Antibody design against a DUF3775 domain

The surface this antibody covers is a stretch of helices and connecting loops on a DUF3775 domain-containing protein from Hyphomicrobiales. It mixes aromatic and small nonpolar side chains with arginines and glutamates. All structures and outcomes here are model predictions, so experiments might tell a different story.

The target sequence: MLTLDPGKVCRIVARARALDTGRPENFPEDRARRELLEIIRTLNEREQVELVALCWVGRRTYAPEEWEEALSEARAAHSERTAEYLAGLPLLADCLEGGLARFGQGCSGFEDGNL

The starting antibody Fv: VH: QVQLQESGPGLVKPSETLSLTCTVSGGSVSSSDYAWGWIRQPPGKGLEWIGSILNYVMTFYNPSLKSRVTISVDTSKNQFSLKMNSMTAADTAVYYCARIDLYINDGGESYNSNDFDYWGQGTLVTVSS VL: QSALTQPPSVSGAPGQRVAISCTGSSANIGGGRYVHWYQQLPRTAPKLLIYGSSKRASGVPDRFSGSQSGTSASLVITGLQPEDEADYFCQSTGAPRFHLVFGTGTKVTVL

Predicted structure:
């Protein structure tokens, strides 16, 4: 069962979505990616592992009913570079939203400060 | 068209570290649709997956080799590399680099695949005893 | 963990049909994972032959076909040709999706 706060996931989705939408040149990709990386690095190990597993469910690497298997593999692969993996995924927002949908959740109902 | 080419020493002394590099052309090591893997084949024997790297940072290794293997990517050179510590005669093999196609399109949907769709020519590494 | 099991060798005369089994378990093939097949001609690198259990790679003749059922997969070569003499390997994933597993290999001999 997903235990990660949906509000935290949706904040990450919003930041990742900004990278995907061709933001103006006055907000360079290097800076935006560093900010995303820093946000993900504020999560503890369990939360980062859950994000990876959620991405894999969103990408159909694992079925939703295989959640515990996805967690186990993400935990085994976890390192100090897990946040880099996540921040480097070009479709991170789509993967996380897709994964949330498998748990009956979405980001349309979340606002700033609703964490 | 993607091409892969292994480079590195063909002879390694026992207990030393093997270092191989795979140069990729016609594609990017940074693509999220692909992983990059190392496979070995002892003379006259079968294929053994050594490990893979996804999105240039996340690694997965054969549990039997994990303690002595490191795979990394140099995105600026479009290369990925294998380091394997503590080589012994049992590690004598042809070493291949290969691309792993993570997804397959079937009926308009994208499913996880993990086939090795392009291979390097292979390089023989002999561990002298 | 454990390799997928293949027969060590099969043989046939030109024009005949040969089949190569690839046997796994519920932790891999039986878990609905795709099976892929590789042809390795003497002293060459392996080459993708069949992917997604049944799809032929580009340039592969239609006399090669793959299938999957239960915990096993099969590669069938019809109309066997002398140039089909090679080693054939199946491949899938293990229990973890990114743990990649090869079969033990099958030498096909053309008589």
């Amino acid at each position: 069962m997903l235990t990660l706060d949906p509000g935290k996931v949706c904040r990450i989705v919003a930041r990742a979505r900004a990278l995907d939408t061709g933001r103006p040149e006055n907000f360079p990709e290097d800076r935006a990616r560093r900010e995303l990386l820093e946000i993900i690095r504020t999560l503890n190990e369990r939360e980062q592992v859950e994000l990876v597993a959620l991405c894999w469910v969103g990408r159909r690497t694992y079925a939703p009913e295989e959640w515990e298997e996805a967690l186990s593999e993400a935990r085994a692969a976890h390192s100090e570079r897990t946040a880099e993996y996540l921040a480097g995924l070009p479709l991170l927002a789509d993967c996380l939203e897709g994964g949330l949908a498998r748990f009956g959740q979405g980001c349309s109902g979340f606002e700033d400060g609703n964490l | 068209q993607v091409q892969l080419q292994e480079s590195g020493p063909g002879l390694v002394k026992p207990s030393e570290t093997l270092s191989l590099t795979c140069t990729v052309s016609g594609g990017s090591v940074s693509s999220s649709d692909y992983a990059w893997g190392w496979i070995r084949q002892p003379p006259g024997k079968g294929l053994e997956w050594i490990g893979s790297i996804l999105n240039y940072v996340m690694t997965f290794y054969n549990p039997s080799l994990k303690s002595r293997v490191t795979i990394s990517v140099d995105t600026s050179k479009n290369q990925f590399s294998l380091k394997m510590n503590s080589m012994t005669a049992a590690d004598t093999a042809v070493y291949y680099c290969a691309r792993i196609d993570l997804y397959i399109n079937d009926g308009g949907e994208s499913y996880n695949s993990n086939d090795f769709d392009y291979w390097g020519q292979g390089t023989l590494v002999t561990v002298s005893s | 963990q454990s390799a997928l099991t293949q027969p060590p060798s099969v043989s046939g005369a030109p024009g005949q049909r040969v089949a190569i089994s690839c046997t796994g378990s519920s932790a891999n093939i039986g878990g609905g994972r795709y099976v892929h097949w590789y042809q390795q001609l003497p002293r060459t690198a392996p080459k993708l032959l069949i992917y997604g259990s049944s799809k032929r790679a580009s340039g592969v003749p239609d006399r090669f076909s793959g299938s999957q059922s239960g915990t096993s997969a099969s590669l069938v070569i019809t109309g066997l040709q002398p140039e089909d003499e090679a080693d054939y390997f199946c491949q899938s994933t293990g229990a973890p999706r990114f743990h990649l597993v090869f079969g033990t290999g099958t030498k096909v001999t053309v008589l």

Residues are numbered sequentially along each chain, without an antibody numbering scheme. Antibody residues are marked heavy-chain or light-chain, and the residues they contact belong to the target. Each design is compared with the parent sequence, meaning the best one so far.

Design 1. With light-chain H99->R in CDR-L3, the modelled interface deteriorates. The histidine only grazes target E73, and the arginine finds no steady partner. Light-chain R33 gains a salt bridge to E69, but the design still loses out, for reasons the contacts leave unclear.

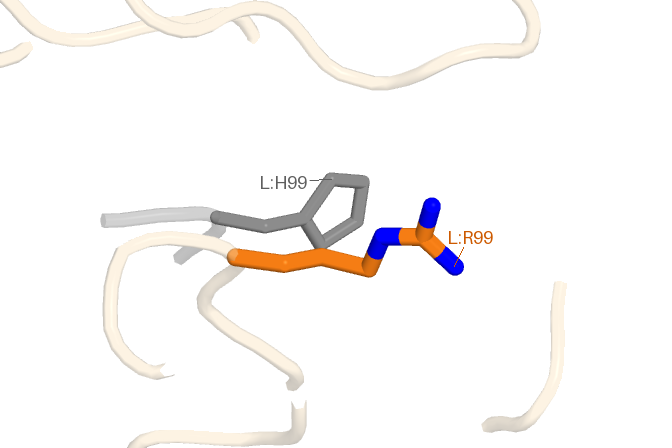
Light-chain H99->R, with no target residue near enough to draw; close-ups show the old side chain in gray, the new one in orange and target residues in blue. Here and below, any dashes link polar atoms that lie close in one sampled model; the text goes by what most predictions agree on, which may be fewer bonds.

Design 2. Light-chain A95->R, also in CDR-L3, scores below the parent sequence. Where alanine brushes Y62, arginine packs against E69 and forms a salt bridge with it. However, light-chain R97 and F98 lose their backbone hydrogen bonds to E73, and heavy-chain V57 loses contact with E84. The new charge pair may not repay those losses.

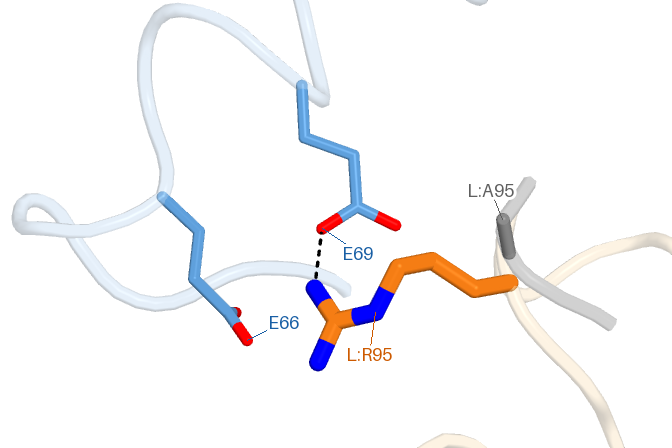
Light-chain A95->R with target E66 and E69.

Design 3. Light-chain P96->G is computed to be favorable. The CDR-L3 proline packs against E73, whereas glycine only skims Y62 and E73, and heavy-chain N55 also loses its packing with L89. Contacts therefore do not explain the gain, though glycine's backbone freedom may let the loop settle more comfortably. This becomes the parent sequence.

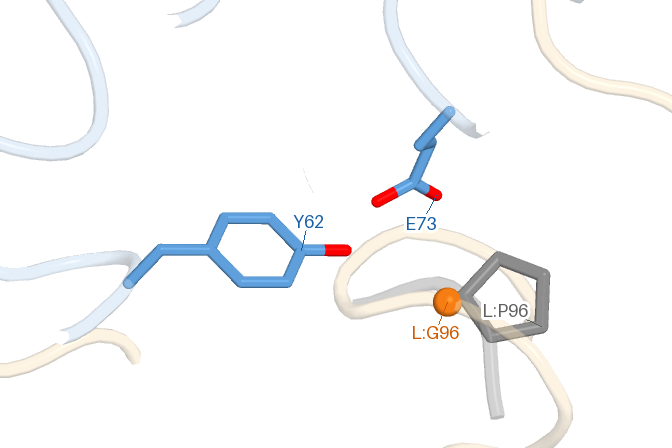
Light-chain P96->G with target Y62 and E73.

Design 4. Heavy-chain S110->G + light-chain R97->K + light-chain F98->V scores far below the parent sequence. The CDR-H3 serine lies at the fringe of R59 and R60, but the two CDR-L3 residues are deeply engaged. Light-chain R97 hydrogen-bonds to the T61 backbone, packs against T61 and Y62, and pairs with E66, while light-chain F98 rests on W56, T61 and E73. Lysine offers fewer hydrogen-bond donors and valine much less surface, which could matter. The variant cannot be placed reliably on the target, however, and the three effects cannot be separated.

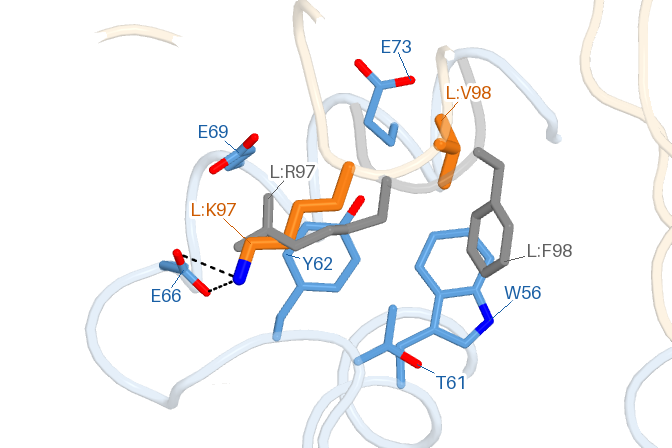
Light-chain R97->K + F98->V with target W56, T61, Y62, E66, E69 and E73.

Design 5. Light-chain H99->R, now next to the CDR-L3 glycine, is computed to be strongly unfavorable. Arginine turns the faint contact with E73 into a salt bridge, and light-chain R33 gains one with E69. Meanwhile, light-chain R97 and F98 lose their backbone hydrogen bonds to E73, and the phenylalanine stops packing against it. The arginine seems to engage this glutamate at its neighbors' expense.

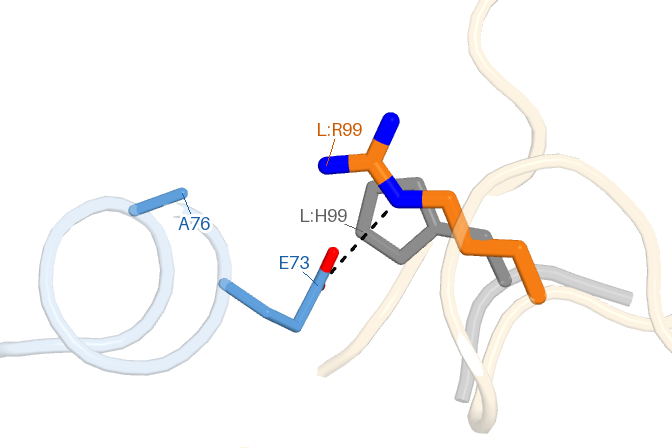
Light-chain H99->R with target E73 and A76.

Design 6. The modelled interface deteriorates sharply with heavy-chain Y103->T in CDR-H3. Tyrosine both packs against R59 and hydrogen-bonds to it, while threonine makes no lasting target contact. An aromatic ring suits arginine's flat, charged end, and threonine probably lacks the reach to replace it.

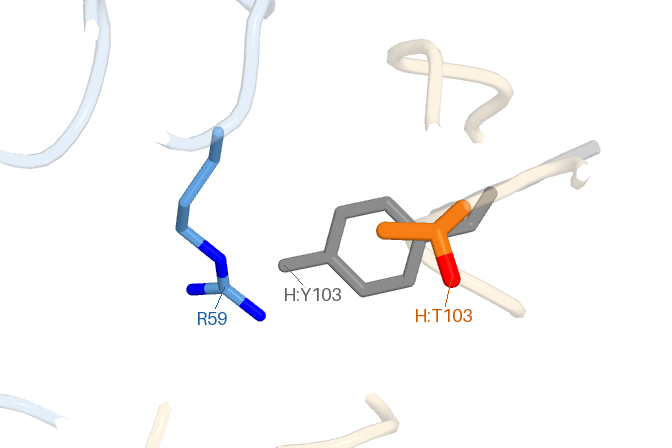
Heavy-chain Y103->T with target R59.

Design 7. Heavy-chain V57->I + heavy-chain D101->S scores above the parent sequence. In CDR-H2, isoleucine packs against the same helical residues as valine: R81, E84 and Y85. Its extra carbon may fill that space better. The CDR-H3 substitution removes a negative charge at a position with no steady target contact before or after, so any effect is likely indirect. Either substitution could be responsible, and both are carried forward.

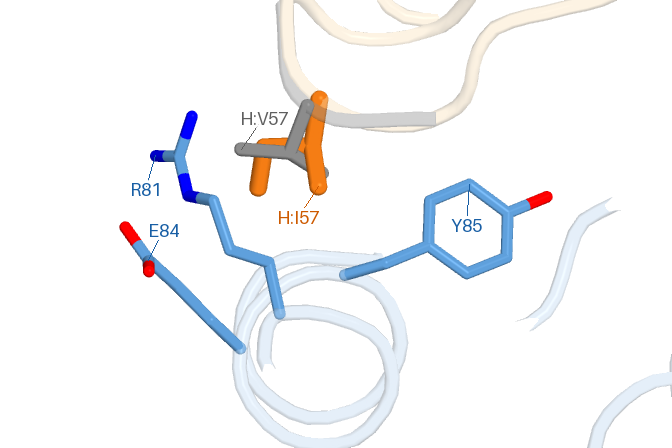
Heavy-chain V57->I with target R81, E84 and Y85.

Design 8. On this updated parent sequence, light-chain H99->R is computed to be unfavorable. Arginine again replaces a glancing contact with a salt bridge to E73, and again light-chain R97 and F98 give up their backbone hydrogen bonds to that residue. The phenylalanine's packing on E73 goes too. New packing between heavy-chain L54 and Y85 apparently does not compensate.

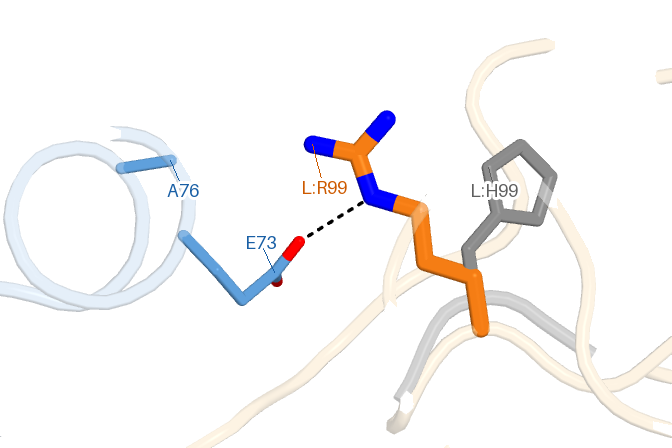
Light-chain H99->R with target E73 and A76.

Design 9. Heavy-chain M58->V + heavy-chain T59->L + heavy-chain E109->R makes the modelled interface deteriorate badly. The long, flexible CDR-H2 methionine reaches V52, W56, A77 and Y85, of which valine keeps only Y85. The neighboring leucine, like the threonine it replaces, scarcely meets A77. In CDR-H3, a salt bridge with R60 gives way to two positive charges close together. Lost packing and repulsion are both plausible causes, though neither is isolated.

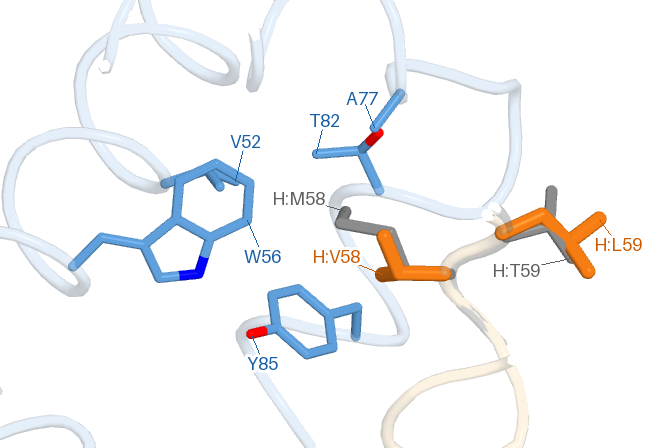
Heavy-chain M58->V + T59->L with target V52, W56, A77, T82 and Y85.

Design 10. Light-chain A95->R this time scores about level with the parent sequence, which stays in place. The alanine has no steady contact here, and arginine only brushes Y62 and E69. Light-chain R33 gains a salt bridge with E66 and heavy-chain L54 packs against Y85, with no net benefit.

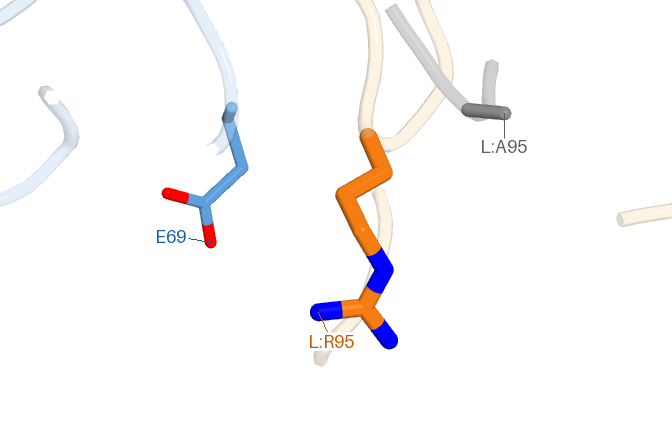
Light-chain A95->R with target E69.

Design 11. Heavy-chain E109->T + light-chain R97->N + light-chain F98->Y is computed to be highly unfavorable. Tyrosine preserves the phenylalanine's contacts. Asparagine keeps the packing on T61 and Y62 and the bonds made by its own backbone, but loses the arginine's salt bridge to E66 and its hydrogen bond to the T61 backbone. Threonine abandons R60. Elsewhere, heavy-chain M58 slips off W56, while heavy-chain N112 gains a hydrogen bond to T61 and heavy-chain L54 meets Y85. The missing charge pairs are a likely, though unproven, explanation.

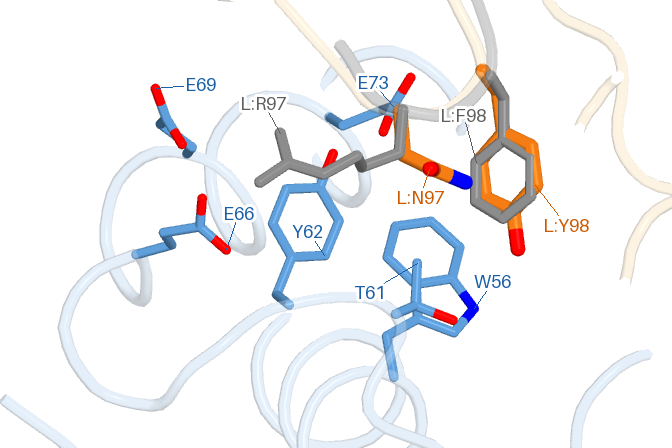
Light-chain R97->N + F98->Y with target W56, T61, Y62, E66, E69 and E73.

Design 12. Heavy-chain Y103->S lands far below the parent sequence in score. Serine loses both the packing and the hydrogen bond with R59, although heavy-chain L54 picks up Y85. As with threonine, a hydroxyl on a short side chain appears to be no substitute for tyrosine's ring and length.

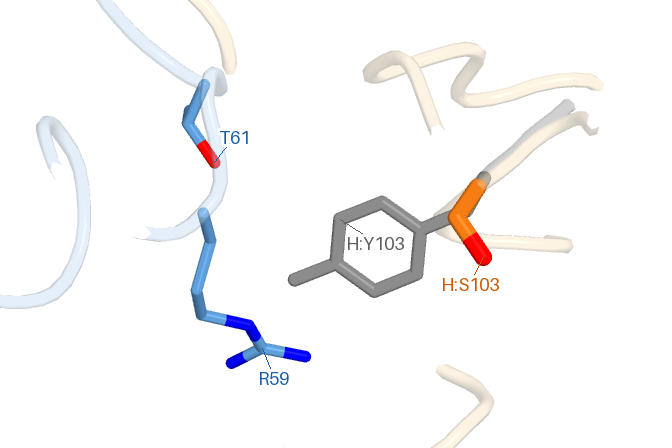
Heavy-chain Y103->S with target R59 and T61.

Design 13. With light-chain R97->Q + light-chain F98->N + light-chain H99->Y, the modelled interface deteriorates severely. CDR-L3 loses the charge that pairs with E66 and the ring that lies against W56, while the histidine at the edge of E73 becomes bulkier. No dependable binding arrangement emerges, so the new contacts are unknown and no single substitution can be blamed.

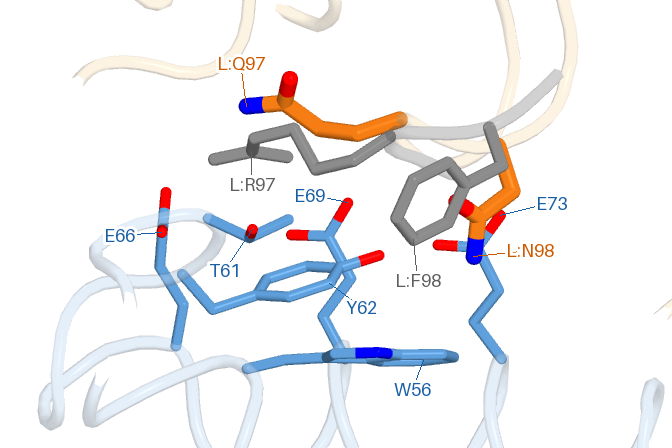
Light-chain R97->Q + F98->N, laid onto the parent's pose, with target W56, T61, Y62, E66, E69 and E73.

Design 14. With heavy-chain F116->L + light-chain A95->R + light-chain H99->R, the modelled interface improves. Light-chain R95 packs against E69, which the alanine does not reach, and light-chain R99 goes beyond the histidine's light touch to pack against E73 and form a salt bridge. Light-chain R33 pairs with E66. The backbone hydrogen bonds from light-chain R97 and F98 to E73 disappear, as does heavy-chain F60's packing there. Neither residue at heavy-chain position 116, in CDR-H3, steadily contacts the target. Since neither arginine helps alone, they may work together, or the leucine, never tested separately, may act indirectly. All three substitutions are kept.

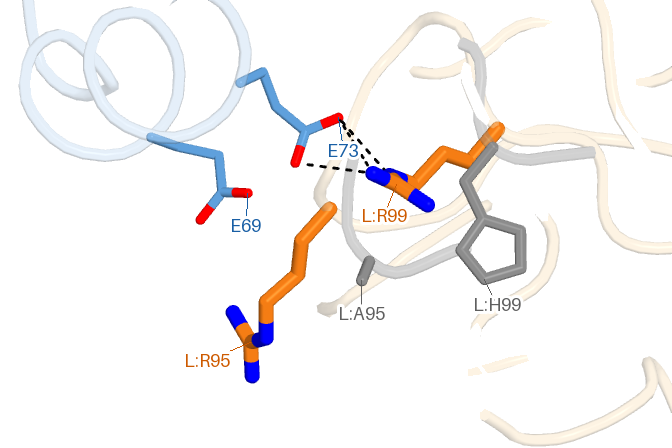
Light-chain H99->R + A95->R with target E69 and E73.

Design 14 is the best overall, scoring far above the starting antibody with a confidently predicted interface. It carries heavy-chain V57->I + D101->S + F116->L and light-chain A95->R + P96->G + H99->R.

The final sequence: VH: QVQLQESGPGLVKPSETLSLTCTVSGGSVSSSDYAWGWIRQPPGKGLEWIGSILNYIMTFYNPSLKSRVTISVDTSKNQFSLKMNSMTAADTAVYYCARISLYINDGGESYNSNDLDYWGQGTLVTVSS VL: QSALTQPPSVSGAPGQRVAISCTGSSANIGGGRYVHWYQQLPRTAPKLLIYGSSKRASGVPDRFSGSQSGTSASLVITGLQPEDEADYFCQSTGRGRFRLVFGTGTKVTVL

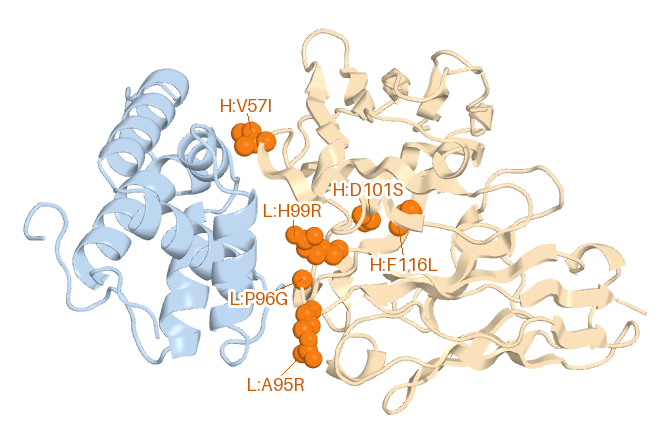
The final complex, with the target in pale blue, the antibody in pale orange and side chains that differ from the start as orange spheres.

The predictions favor a binder that matches each part of this surface. Target R59 and R60 suit an aromatic residue and an acid, supplied by heavy-chain Y103 and E109. The tyrosine has the clearest support, since short replacements are costly on their own. The helical patch around V52, A77 and Y85 suits substantial nonpolar side chains, with heavy-chain M58 reaching in, F60 against W56 and A77, and I57 along R81, E84 and Y85.

In the light chain, the predictions favor R97 to span T61, Y62 and E66, an aromatic at position 98 against W56, and glycine over proline at position 96. Arginines at light-chain positions 95 and 99 suit E69 and E73, but help only in the combination that includes heavy-chain L116. The models argue against shortening the main packing residues, putting positive charge opposite R60, or adding a salt bridge without checking which neighboring contacts it displaces.